The starting design was a helical minibinder of 93 residues, modelled against an ABM domain-containing protein. It rested on the target through its third and fourth helices and neighbouring loops.

Target sequence: MFGTIAKMKFKPGSVEKMQASMKEFEGRQVKGFLFNTVYRSQADPDEVWLVIGFEDEASYRANADNPETDRMARQMQEMMVAPPEWHDGEIVSMQRAEDRART

Starting binder sequence: SEEAEESAERLEEEREELREALENGASEEEIREAFRDLQEAMVDFLKDNGYPKRMLRFMEYEPEDDIFLEYAEALLDYAEELMDRYEERKRRQ

Modelled complex:
């Protein structure tokens, strides 16, 4: 598993617009996509942390050529006051409460 | 590693040029040119250091409105962070 944690800074009041943009991409089929979790910083309500996971690094990198990813990026750029800061890495462990309940 | 070192040196040079343009009150046209040059150096740096193409797409964006100067300073800060990560990685080797 491979993915990123991205720090993003938005114009005041734009996080709600960012959420609307993400809903537009909900249900979209992306090869190797596993999960997407978004945090809103408690210290700065205009700072967001995006956590994305893919099955492997190849599927993560192949997503870069996806036209829908490019359209989403363009929509978000106009709401942001800084370029995103990406922190790519291997996902070495992931656990969910429902996984434990099922076993 | 020679390619990564060369692109890192260029990144540092272009950071300095944009910083100087901002500090010296250069014309907006001159600041935007330095901004684009920094974006190009960042693209080369990201490619040479194995970053995914997904990140490069944000290096093509140039704000046209009044947030441009704030965005340009944020790009400088991000370039400095990338250099810090590169230097830390080098020390661990």
């Amino acid at each position: 598993m491979f993915g990123t944690i991205a720090k993003m800074k938005f114009k005041p009041g734009s996080v709600e617009k960012m959420q609307a943009s993400m809903k537009e991409f909900e249900g979209r089929q992306v090869k190797g996509f596993l999960f997407n979790t978004v945090y809103r910083s408690q210290a700065d309500p205009d700072e967001v942390w995006l956590v994305i996971g893919f099955e492997d690094e190849a599927s993560y990198r192949a997503n870069a050529d996806n036209p829908e990813t490019d359209r989403m990026a363009r929509q978000m750029q106009e709401m942001m006051v800084a370029p995103p800061e990406w922190h790519d890495g291997e996902i070495v462990s992931m656990q969910r409460a429902e996984d434990r309940a099922r076993t | 590693s020679e390619e990564a070192e060369e692109s890192a040196e260029r990144l540092e040079e272009e950071r300095e040029e944009l910083r100087e343009a901002l500090e010296n009150g250069a014309s907006e046209e001159e600041i935007r040119e330095a901004f684009r040059d920094l974006q190009e150096a960042m693209v080369d740096f990201l490619k040479d250091n194995g970053y995914p193409k997904r990140m490069l797409r944000f290096m093509e964006y140039e704000p046209e409105d009044d947030i441009f100067l704030e965005y340009a300073e944020a790009l400088l800060d991000y370039a400095e962070e990338l250099m810090d990560r590169y230097e830390e990685r080098k020390r661990r080797q």

From helix 3, the binder's Arg57 formed a salt bridge with target Asp70, while Phe58 lay against target Ala73, Gln77, Pro84 and Trp86. Helix 4 followed the target's Val81 to His87 stretch, where binder Tyr78 and Arg85 hydrogen-bonded to the backbone of target Trp86. All structures and effects on binding described here are a model's predictions, presumably sensible but never measured. Each mutant was made from, and compared with, the best design so far, called the baseline.

The Tyr51Met/Tyr78Trp mutant was a poorer predicted binder and had no reliable pose. Binder Tyr51, in a loop, had only grazed target Arg61, whereas Tyr78 in helix 4 had lain against target Glu85 and bonded to the Trp86 backbone. Tryptophan is bulkier and lacks the hydroxyl, so it may have spoiled that bond, though the two changes were not separated.

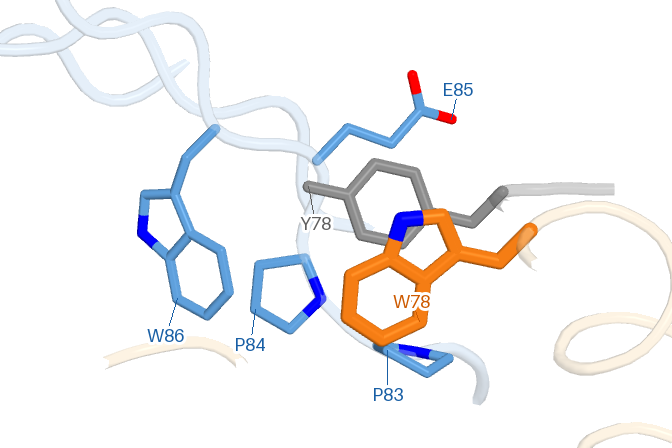
Tyr78Trp beside target Pro83, Pro84, Glu85 and Trp86, with the old side chain gray, the new one orange and target residues blue. These views use one predicted model apiece and draw its polar contacts as dashes; the text follows the consensus of the predictions, so the two can differ.

Ile67Val was expected to enhance affinity and became the baseline. In helix 4, the isoleucine had made only glancing contact with target Lys11 and Met80, while the valine settled against Lys11. Shedding one carbon may have allowed a closer fit while keeping the position nonpolar.

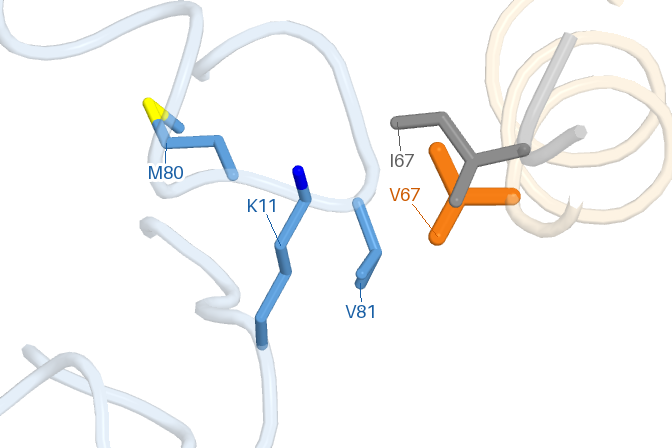
Ile67Val with target Lys11, Met80 and Val81.

Phe58Trp/Glu70Gln gave a better predicted binder, and both changes were carried forward. Phe58 in helix 3 had touched target Ala73, Gln77 and Pro84. The tryptophan left Ala73 but kept the others and reached Met76, Met80 and Pro83, a nonpolar surface well suited to a broad ring. In helix 4, Gln70 lay on target Val81 as the glutamate had, now without a charge. Binder Pro52 also met target Arg61, and binder Tyr61 bonded to the target's Gln77 backbone. The larger ring was a plausible source of the gain, but neither change was tested alone.

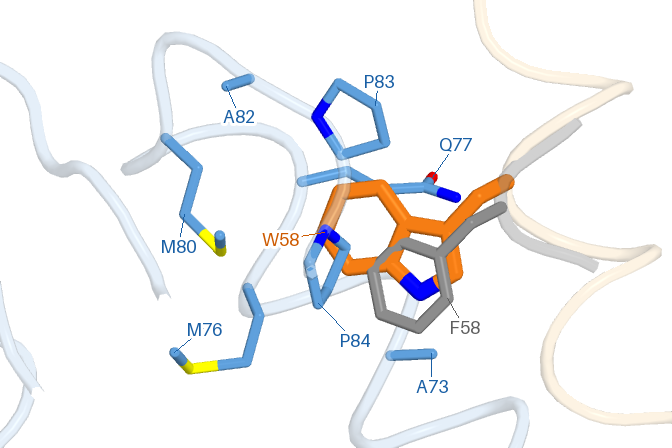
Phe58Trp among target Ala73, Met76, Gln77, Met80, Pro83 and Pro84.

Lys53Pro/Arg54Gly was expected to reduce affinity. In helix 3, Lys53 had contacted target Asp65 and made a backbone hydrogen bond with it. Arg54 had bonded to target Tyr60 and Ala64, leaned on Trp86 and paired with the charge of Asp88. Both replacements merely brushed target Ala64. Proline has no backbone NH to donate, glycine has no side chain, and either could have unsettled the helix.

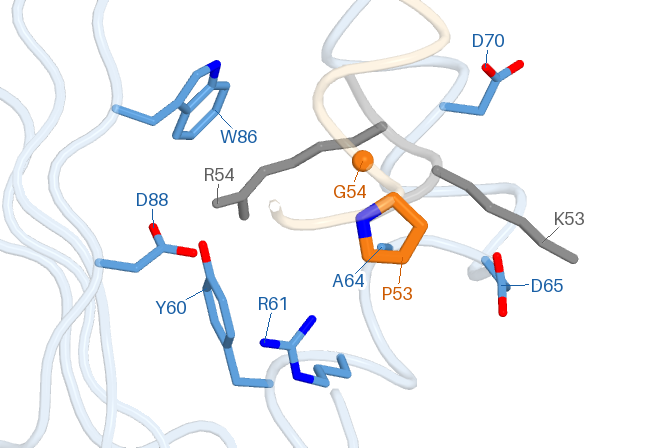
Lys53Pro and Arg54Gly near target Tyr60, Ala64, Asp65, Trp86 and Asp88.

With Gln70Lys/Ala74Met, predicted binding was far poorer, and the model could not place the binder with confidence. These helix 4 positions had rested on target Val81 and Ala82, respectively. Methionine may have been too large for the space an alanine had filled, although the new positive charge could also have contributed.

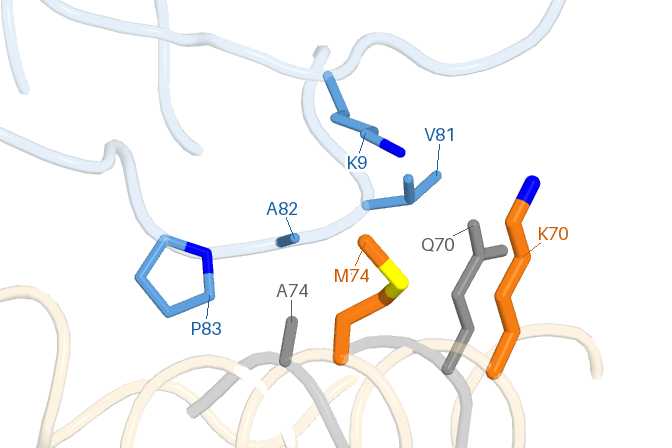
Gln70Lys and Ala74Met beside target Lys9, Val81, Ala82 and Pro83.

Trp58Phe/Tyr61Ser was expected to reduce affinity sharply. Phenylalanine regained target Ala73 but gave up Met76, Met80 and Pro83. In the loop after helix 3, Tyr61 had lain on target Gln77 and bonded to its backbone, whereas serine scarcely reached it. A new salt bridge from binder Glu64 to target Lys11 evidently did not make up for shrinking both side chains.

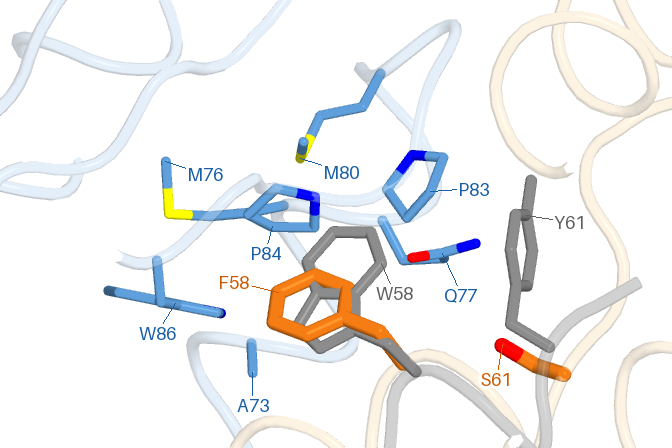
Trp58Phe and Tyr61Ser with target Ala73, Met76, Gln77, Met80 and Pro83.

Glu81Lys left predicted affinity essentially unchanged and was not kept. The helix 4 glutamate had only skimmed target His87. Lysine formed a salt bridge with target Glu85 but also approached the like charge of target Lys7, so attraction and repulsion may have cancelled.

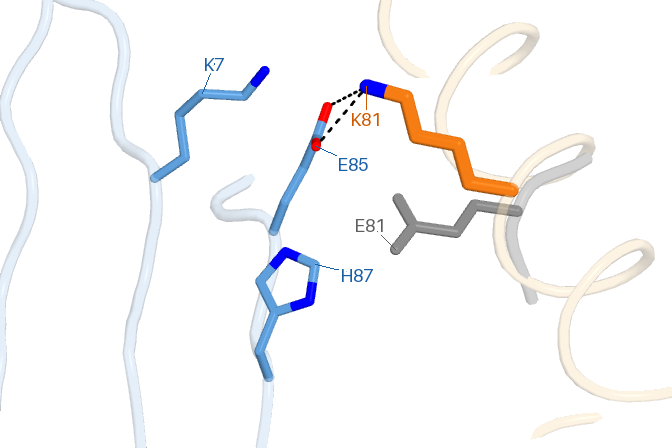
Glu81Lys near target Lys7, Glu85 and His87.

Trp58Met/Tyr78Asn produced a much poorer predicted binder. The flexible methionine touched target Ala73, Gln77, Pro84 and Trp86 but missed Met76, Met80 and Pro83. The short asparagine lay on target Pro83 and bonded to the Pro84 backbone, abandoning the tyrosine's contacts with Glu85 and Trp86. Both positions still engaged the target, but probably covered it less well than the aromatic rings had.

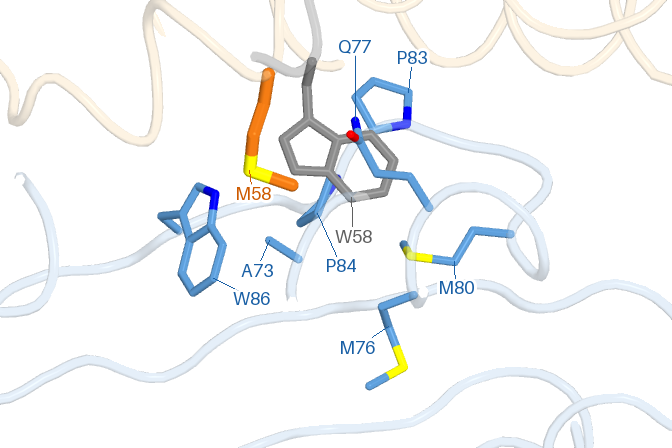
Trp58Met among target Ala73, Met76, Gln77, Met80, Pro83, Pro84 and Trp86.

For Leu56Glu/Arg85Glu, expected affinity fell steeply. Position 56 in helix 3 had no lasting target contact with either residue. Arg85 in helix 4 had hydrogen-bonded to target His87 and the Trp86 backbone, while glutamate hardly met His87. A carboxylate cannot replace arginine as a hydrogen-bond donor, which offered a likely explanation, though losing the leucine might also have disturbed the binder's fold.

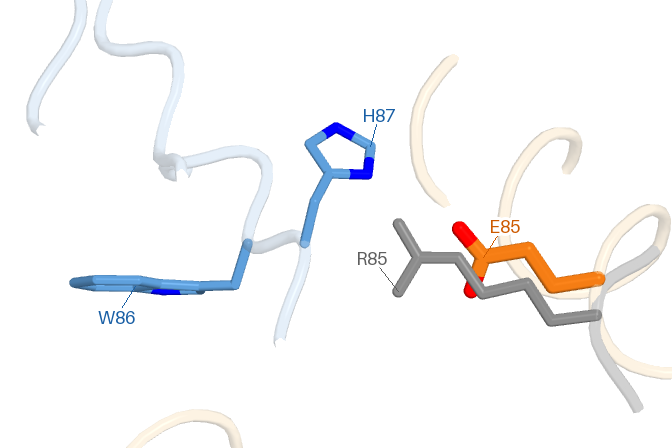
Arg85Glu beside target Trp86 and His87.

Gln70Val made a far poorer predicted binder. Valine lay on target Val81 just as glutamine had, so the local contact did not explain the result. Elsewhere, binder Pro52 and Arg54 lost their packing against target Arg61 and Tyr60. Valine branches close to the backbone and is less favourable in helices, so it may have shifted how the binder sat.

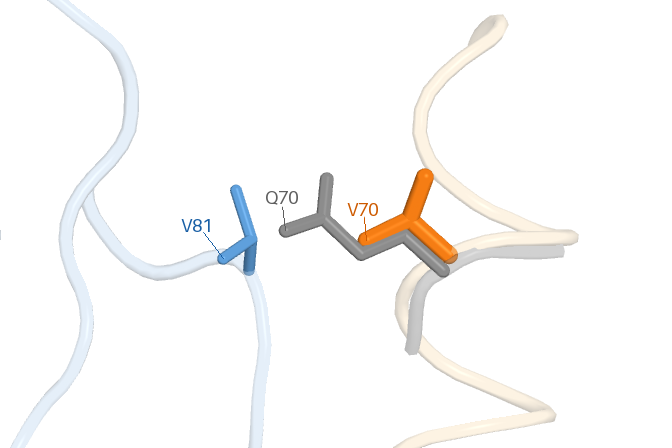
Gln70Val against target Val81.

Glu81Ala was also expected to reduce affinity greatly. Alanine made no persistent target contact, but losing the glutamate's faint touch on target His87 hardly accounted for so large an effect. Farther away, binder Arg54 lost its packing on target Tyr60 and its backbone bond to Ala64. Since lysine had been tolerated, a long, charged side chain may have mattered here more than the sign of its charge.

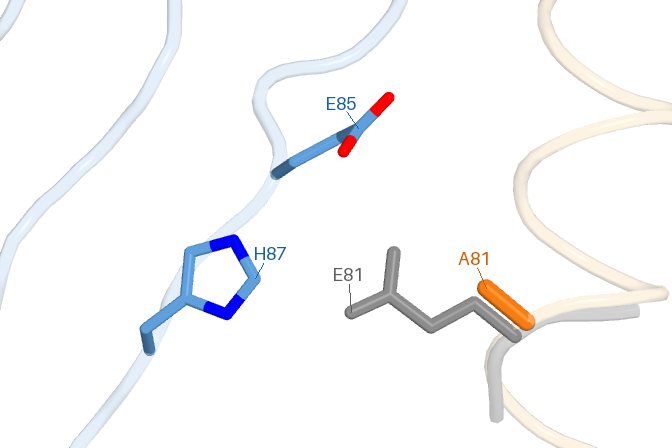
Glu81Ala near target Glu85 and His87.

The Arg54Gly/Tyr61Trp mutant was a poorer predicted binder. Glycine made a backbone bond to target Asp65 but forfeited the arginine's links to Tyr60, Ala64, Trp86 and Asp88. The loop tryptophan lay on target Gln77 and Glu78 without the tyrosine's hydrogen bond, and binder Trp58 slipped off target Met76. Both mutants carrying Gly54 had fared worse, which suggested a role for the arginine without isolating it.

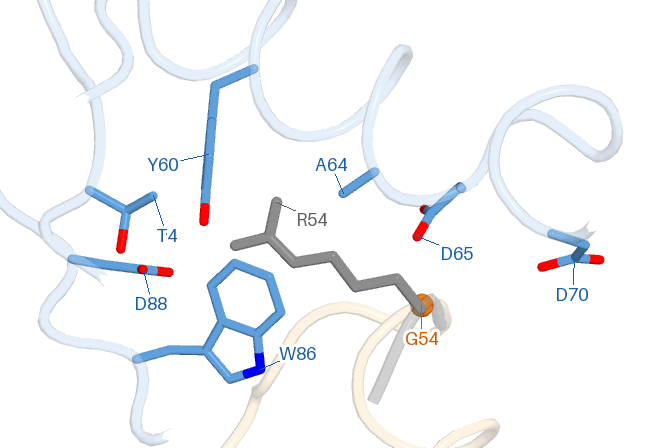
Arg54Gly with target Tyr60, Ala64, Asp65, Trp86 and Asp88.

Tyr71Arg was expected to reduce affinity severely, and no dependable pose emerged. The helix 4 tyrosine had spread across target Val81, Ala82 and Pro83. That nonpolar stretch suited an aromatic ring and presumably offered little to offset burying a charge.

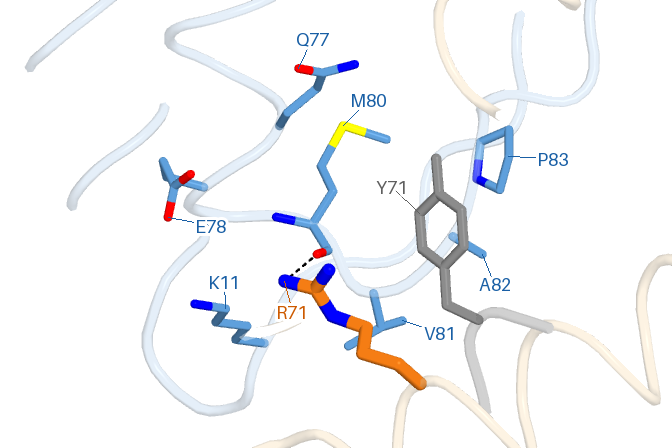
Tyr71Arg near target Lys11, Val81, Ala82 and Pro83.

Ala74Val gave a far poorer predicted binder, again without a trustworthy pose. The alanine's methyl group had sat directly against target Ala82. Because this change stood alone, it suggested that even modest extra bulk was too much, consistent with the earlier mutant carrying methionine here.

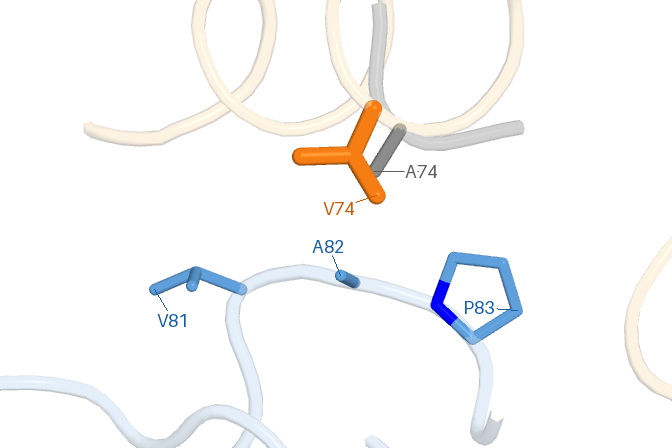
Ala74Val facing target Val81, Ala82 and Pro83.

Under Trp58Tyr/Val67Glu, expected affinity dropped heavily and the binder's placement became uncertain. Tyrosine brought a smaller ring and a polar hydroxyl to the site where Trp58 had met target Met76, Met80 and Pro83. Glutamate put a charge where Val67 had rested on target Lys11 and Val81. Either could have weakened nonpolar packing, whatever attraction the lysine offered.

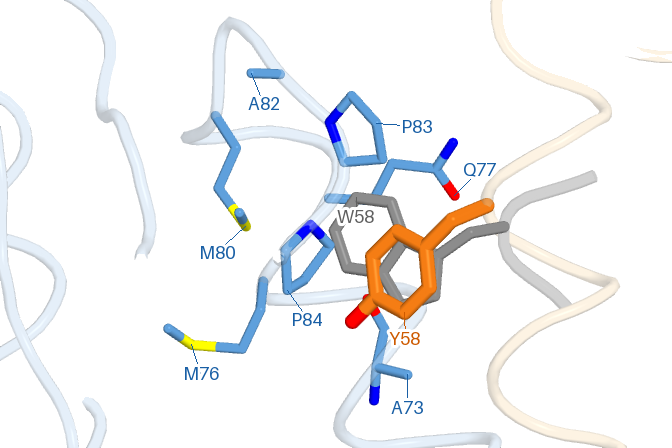
Trp58Tyr among target Met76, Gln77, Met80, Pro83 and Pro84.

Glu40Asp/Met55His was expected to enhance affinity, and the pair entered the baseline. Position 40 in helix 2 had no steady contact with the target before or after. In helix 3, Met55 had simply lain on target Trp86, whereas histidine kept that packing and hydrogen-bonded to Trp86 and Asp88. Its polar ring seemed the likelier contributor, though it was not tested alone. Among other shifts, binder Arg54 gave up its salt bridge to target Asp88, binder Asp65 gained one with target Lys11, and binder Trp58 reached target Ala73.

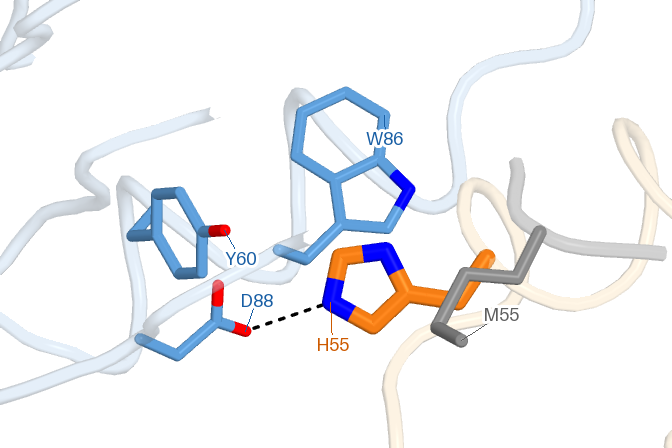
Met55His beside target Tyr60, Trp86 and Asp88.

Arg57His/Ala74Gly yielded a poorer predicted binder. From helix 3, Arg57 had bonded to target Thr69 and the backbones of Ala64 and Asn66, besides forming its salt bridge with Asp70. The shorter, largely neutral histidine kept only packing and a hydrogen bond with target Asp70. Gly74 made just slight contact with target Ala82 and Pro83, so the missing methyl group may have added to the loss.

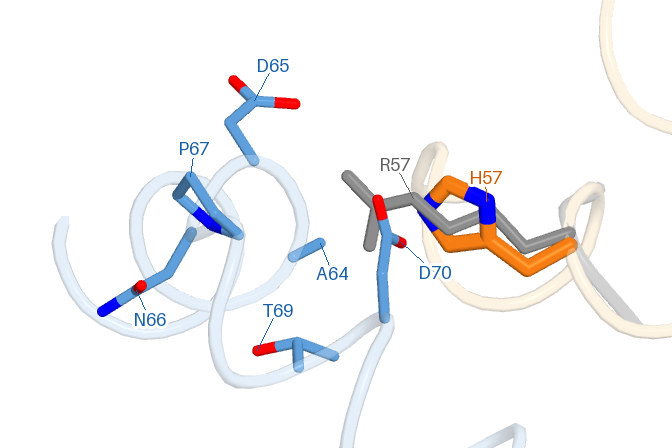
Arg57His with target Ala64, Asn66, Thr69 and Asp70.

Trp58Met/Arg85Leu was expected to reduce affinity. Methionine again failed to reach target Met76 and Met80, and leucine, with no polar group, lost the arginine's bonds to target Trp86 and His87. Binder Asp65 and Val67 also parted from target Lys11. The result echoed earlier losses at both positions, but their shares could not be distinguished.

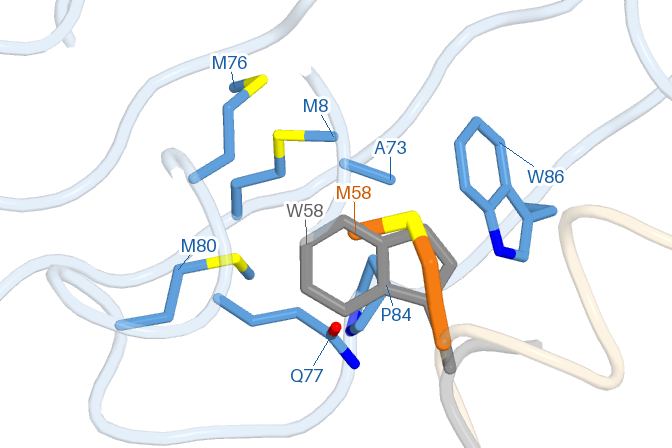
Trp58Met among target Ala73, Met76, Gln77, Met80, Pro84 and Trp86.

The best design overall carried Glu40Asp/Met55His/Phe58Trp/Ile67Val/Glu70Gln. It was a far better predicted binder than the starting design, and its interface was modelled with confidence.

Final binder sequence: SEEAEESAERLEEEREELREALENGASEEEIREAFRDLQDAMVDFLKDNGYPKRHLRWMEYEPEDDVFLQYAEALLDYAEELMDRYEERKRRQ

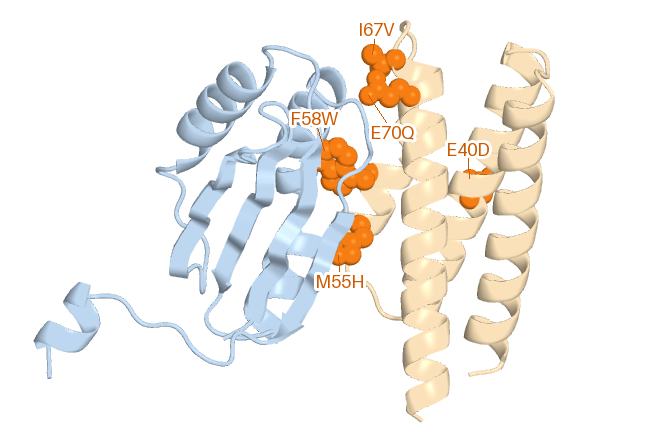
The final complex, with the target pale blue, the binder pale orange and side chains that differ from the start shown as orange spheres.

Against this target, the predictions favoured a nonpolar centre flanked by hydrogen bonds. At the centre, they preferred tryptophan at binder position 58 over target Met76, Met80 and Pro84, tyrosine at 71 across target Val81 to Pro83, a small alanine at 74 against target Ala82, and valine at 67 beside target Lys11.

Around it, mostly on the evidence of paired changes, they favoured side chains that both pack and hydrogen-bond. These were binder Arg54 at target Tyr60, His55 at target Trp86 and Asp88, Arg57 at target Asp70, Tyr61 at target Gln77, and Tyr78 and Arg85 along the target's Trp86 backbone. Long polar residues suited binder positions 70 and 81, for reasons the contacts left unclear. The clearest things to avoid were valine at binder position 70 or 74, arginine at 71 and alanine at 81, and every mutant that replaced Trp58 or one of those arginines was also predicted to bind less well.